Biochemist: What are the two sequences?

Structural biologist: The target is an IPExxxVDY family protein from a Bacteroidota bacterium: MRKTKFIVDHELEASVIGLVSTLKDYKLAWNINQVFKIDLFMQPELRIELVKDTDLSITNYLYSTEFQQIRLIKNKSNEANSGYLIPELVNFDFFIMISGENDLSSDDPVFDKMHTIKGINYFQLIDVSKLKSKDNFIF

The starting binder is a nanobody: QVQLQESGGGLVQAGGSLRLSCKASGIIFSLYTMTWYRQAPGKERELVALIATDDYELTVDSVKGRFTISRDNVQNTVYLEMNNLKPEDTAVYYCNAVHPELDLEYWGQGTQVTVSS

Biochemist: And the site?

Structural biologist: It spans the target's P87–F92 loop, a strand carrying Y122 and Q124, and nearby lysine-bearing loops. Nanobody numbering is sequential, not an antibody scheme. All structures and binding changes here are computed, not measured in the lab.

Biochemist: What does L50K do, in CDR2?

Structural biologist: It brings a large predicted loss. The leucine rests against the target's N91, whereas the lysine variant has no reliable pose. Burying a charge there may be costly.

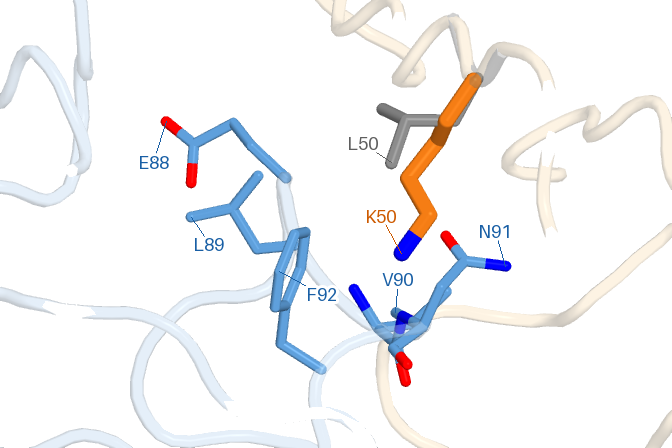
L50K overlaid on the earlier pose near target E88–F92, with the old side chain gray, the new one orange and target residues blue. Throughout, dashed lines are the polar contacts of just the one model drawn; the discussion ignores those that don't recur across predictions.

Biochemist: And L50Y?

Structural biologist: Another large predicted loss, with no dependable placement. Tyrosine is uncharged, so charge alone cannot explain both results; its ring may not fit beside the target's N91.

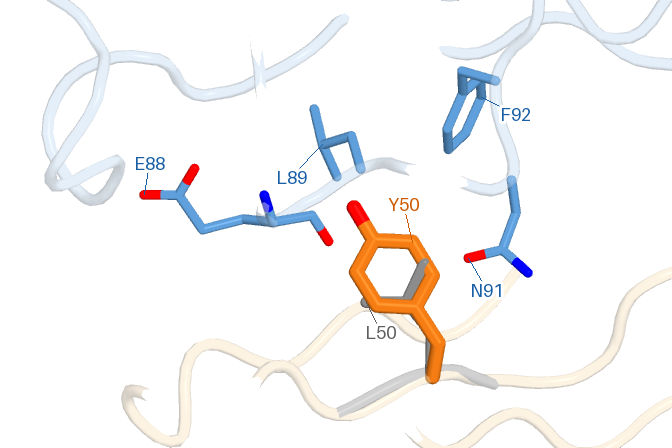
L50Y overlaid on the earlier pose, near target L89, N91 and F92.

Biochemist: What about L50R?

Structural biologist: The predicted loss is again large, and the pose uncertain. All three replacements are longer and more polar than leucine, suggesting that this spot suits a compact hydrophobic side chain.

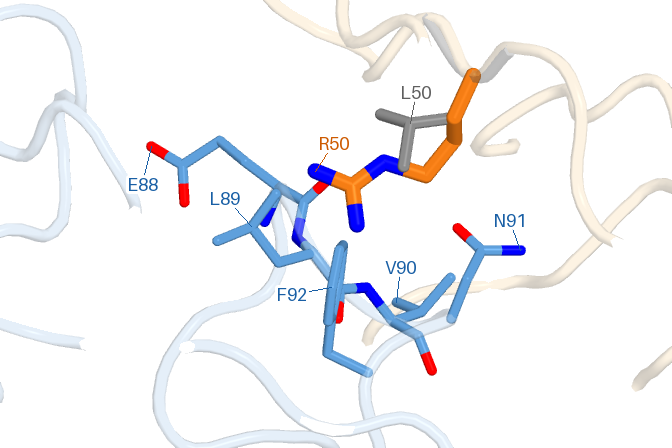
L50R overlaid on the earlier pose, near target E88–F92.

Biochemist: How does L58Y fare, also in CDR2?

Structural biologist: It gives a large predicted loss. Leucine lies against the target's F92 and Q124, and tyrosine leaves the binding mode unresolved. A rigid ring may fit that space poorly.

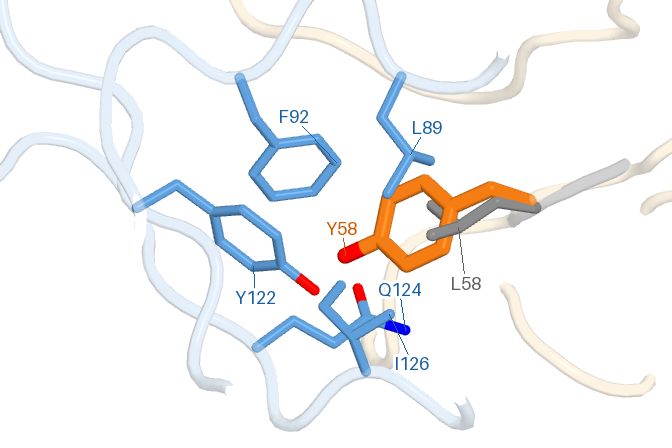
L58Y overlaid on the earlier pose, near target F92, Y122 and Q124.

Biochemist: Suppose L50K, D54K and L58W come together?

Structural biologist: The result is a large predicted loss, without a trustworthy pose. In CDR2, D54K removes a negative charge near the target's E88, which looks sensible. But both packing leucines go too, and L50K is damaging alone, so D54K cannot be judged.

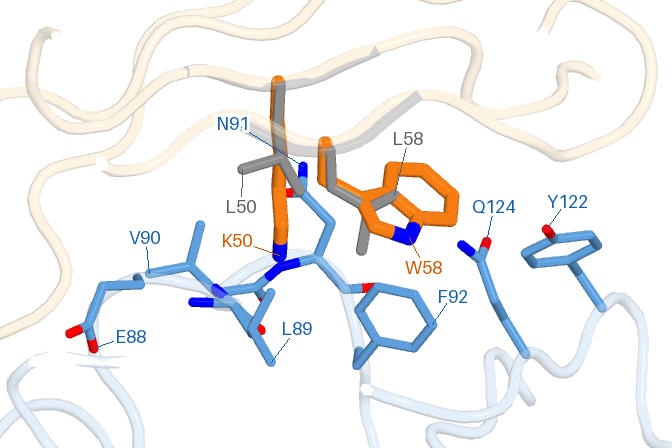
L58W and L50K overlaid on the earlier pose, near target N91, F92 and Q124.

Biochemist: And Y56K in CDR2, with L102I and D103S in CDR3?

Structural biologist: A large loss is predicted, and no clear arrangement emerges. The binder's Y56 lies against target E88, L89, K130 and L131, while L102 touches target N81. Its D103 hydrogen-bonds to N81 and forms a salt bridge with target K76. Losing the ring or the charge could matter, but their effects are inseparable here.

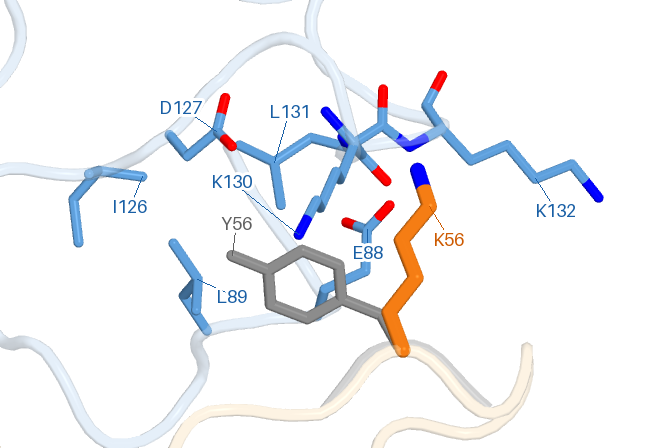
Y56K overlaid on the earlier pose, near target E88, L89, K130 and L131.

Biochemist: What happens with T33A, in CDR1?

Structural biologist: That yields a predicted gain and becomes the running best. Threonine packs against the target's V90, while alanine only grazes it. Reduced contact does not explain the gain, though threonine's branched shape may be awkward here.

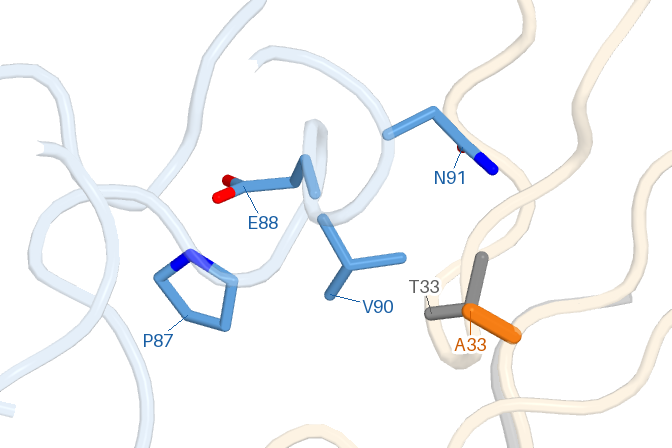
T33A near target P87, E88, V90 and N91.

Biochemist: On that background, what about H99D, E101D and L104P in CDR3?

Structural biologist: Together they cause a large predicted loss, leaving the pose in doubt. In the running best, H99 skims target Y84, E101 forms a salt bridge with target K52, and L104 has no lasting contact. A shorter acid might miss the lysine, or proline might distort the loop.

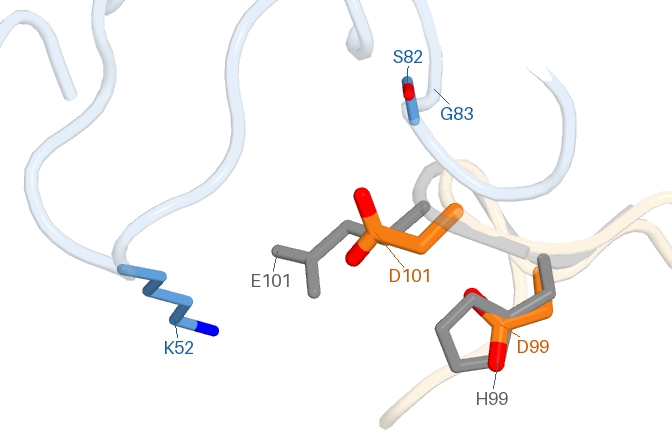
E101D and H99D overlaid on the earlier pose, near target K52, S82 and G83.

Biochemist: How about T35L, in CDR1?

Structural biologist: It produces a large predicted loss. Threonine hydrogen-bonds to the target's N91 and packs against it; leucine, lacking a hydroxyl, meets target N121 instead. The binder also loses Y37's hydrogen bond to N91, L50's contact with N91 and L47's with target F92. The small polar side chain seems to hold this whole cluster in register.

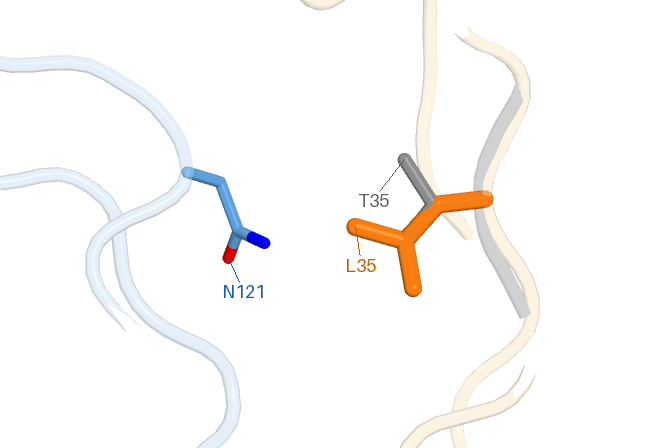
T35L near target N121, with the old binder overlaid on the new pose.

Biochemist: What do A52V and L58F in CDR2 do alongside L102F in CDR3?

Structural biologist: They come out as a large predicted loss. The binder's V52 still touches target E88, and F58 adds target Y122 to F92 and Q124, but F102 keeps no stable contact, where leucine met target N81. The pose moves, creating contacts with target E88, D127 and K130 while undoing T35's packing on N91, L47's on F92 and E44's hydrogen bond to target N121. The added bulk may displace the binder from better contacts.

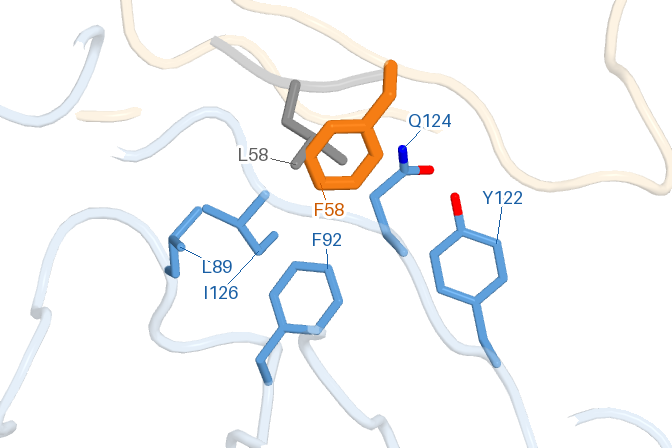
L58F near target F92, Y122 and Q124.

Biochemist: And T35I with L50F and L58S?

Structural biologist: Here the predicted loss is large, with no convincing pose. The binder gives up its T35 hydroxyl at target N91, puts a ring where L50 meets target L89 and N91, and shrinks the side chain against target F92 and Q124. Any of these could contribute.

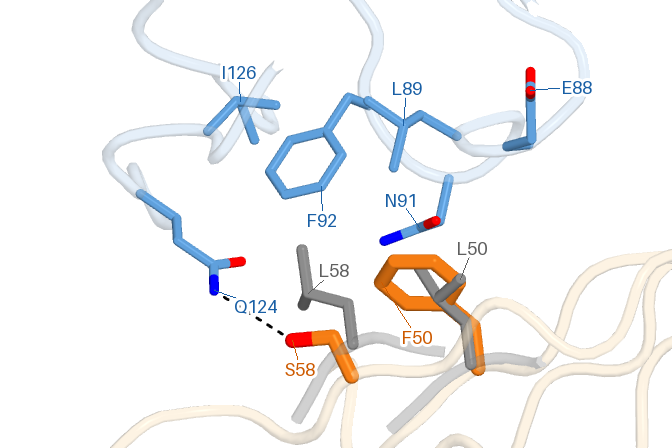
L50F and L58S near target L89, N91, F92 and Q124.

Biochemist: What about T35Q, with V98F and P100Q in CDR3?

Structural biologist: That variant shows a large predicted loss and cannot be placed reliably. Glutamine can hydrogen-bond, but may be too long to replace T35 at target N91. The other replacements enlarge V98, which lies against target Y84 and V90, and P100, against target P87. Crowding is plausible, though no single cause is isolated.

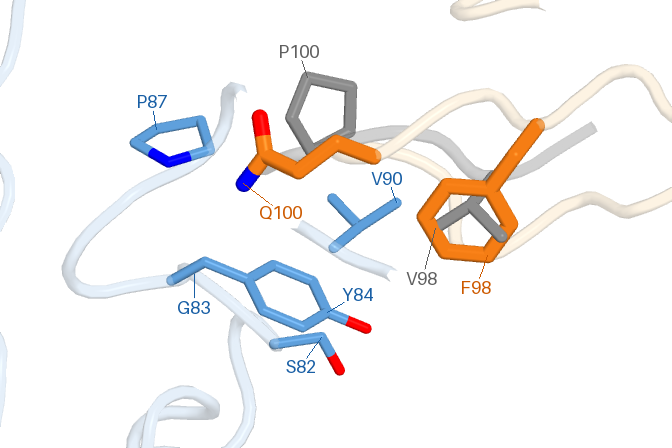
P100Q and V98F near target Y84, P87 and V90.

Biochemist: What does I28T do, in CDR1?

Structural biologist: It gives a predicted gain and joins T33A in the running best. Neither side chain holds a contact with the target, so the interface offers no direct explanation.

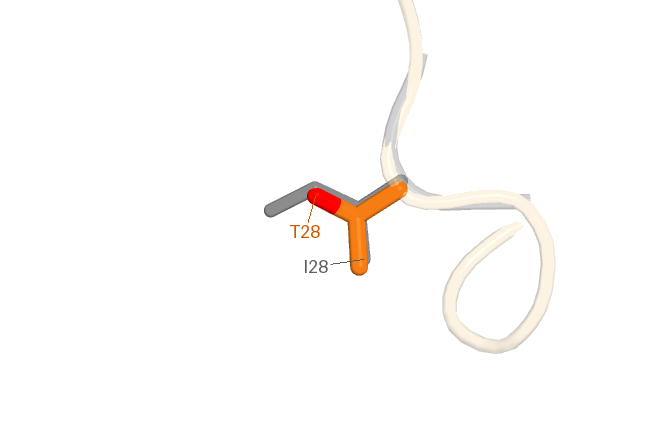
I28T, with no target residue close enough to be drawn.

Biochemist: And P100F, E101Y and D103Y in CDR3?

Structural biologist: The prediction is a large loss, with the placement unsettled. Aromatic rings replace the proline against target P87 and the acids paired with target K52 and K76. They cannot form those salt bridges, and their bulk may hurt too.

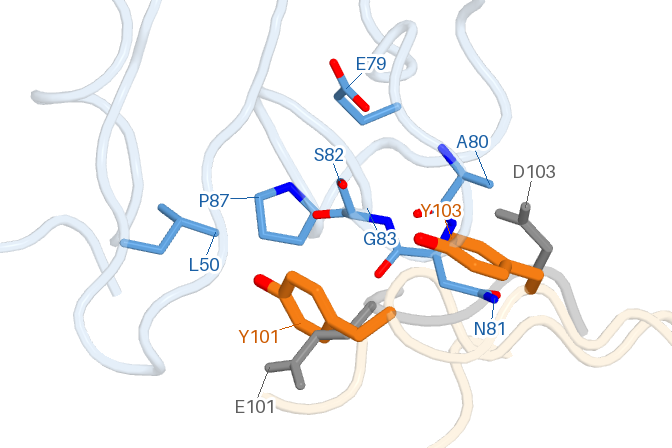
D103Y and E101Y overlaid on the earlier pose, near target N81, S82, G83 and P87.

Biochemist: How do A33N, D54T and H99D fare together?

Structural biologist: They bring a predicted gain, and all are kept. Where alanine grazed target V90, the binder's N33 hydrogen-bonds to the backbone of target P87. Its T54 retains packing on target K132 and rests on target E88 without aspartate's like charge. D99 has no persistent contact, losing histidine's faint touch on target Y84.

The pose shifts, letting the binder's Y56 hydrogen-bond to the backbone of target D127, and D103 both bond to and pack on Y84. The new bonds and relieved repulsion could explain the gain, but no replacement earns credit alone. H99D also appears in an earlier losing variant, which shows how little a combination says about one member.

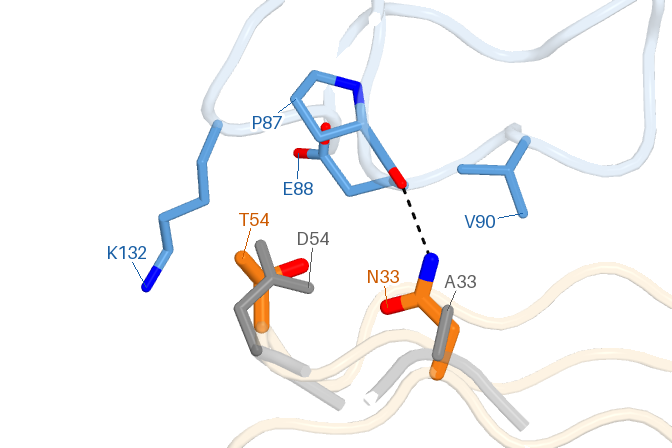
D54T and A33N near target P87, E88, V90 and K132.

Biochemist: Which design is best overall?

Structural biologist: That last variant, carrying I28T, T33N, D54T and H99D relative to the start. It shows a large predicted gain overall, with a confidently modelled interface: QVQLQESGGGLVQAGGSLRLSCKASGITFSLYNMTWYRQAPGKERELVALIATTDYELTVDSVKGRFTISRDNVQNTVYLEMNNLKPEDTAVYYCNAVDPELDLEYWGQGTQVTVSS

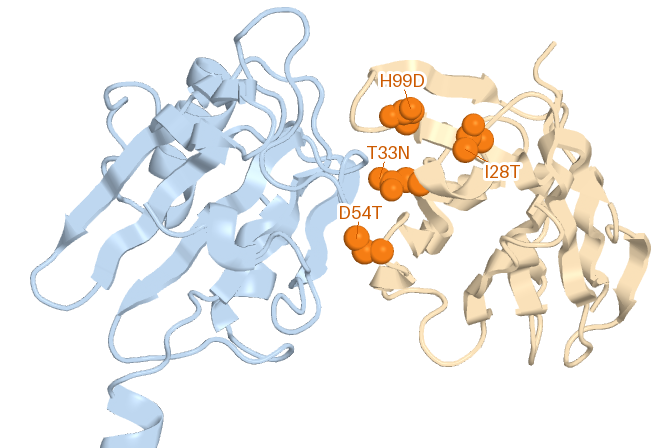
The final complex, with the target pale blue, the binder pale orange and side chains that differ from the start as orange spheres.

Biochemist: So what does this target want from a binder?

Structural biologist: The predictions favor a close fit around the target's N91 and F92: hydrogen bonds from the binder's T35 and Y37, with leucines at 47, 50 and 58 packing alongside. Single replacements support keeping T35, L50 and L58 most directly.

With less certainty, they favor the binder's aromatic Y56 against target L89 and L131, compact V98 and P100 against V90 and P87, and acidic E101 and D103 facing K52 and K76. Alanine or asparagine appears to suit binder position 33, and threonine suits 28 and perhaps 54, beside the target's acidic E88. They disfavor long, charged or aromatic side chains at 50, rings at 58, and giving up the small hydrogen-bonding side chain at 35.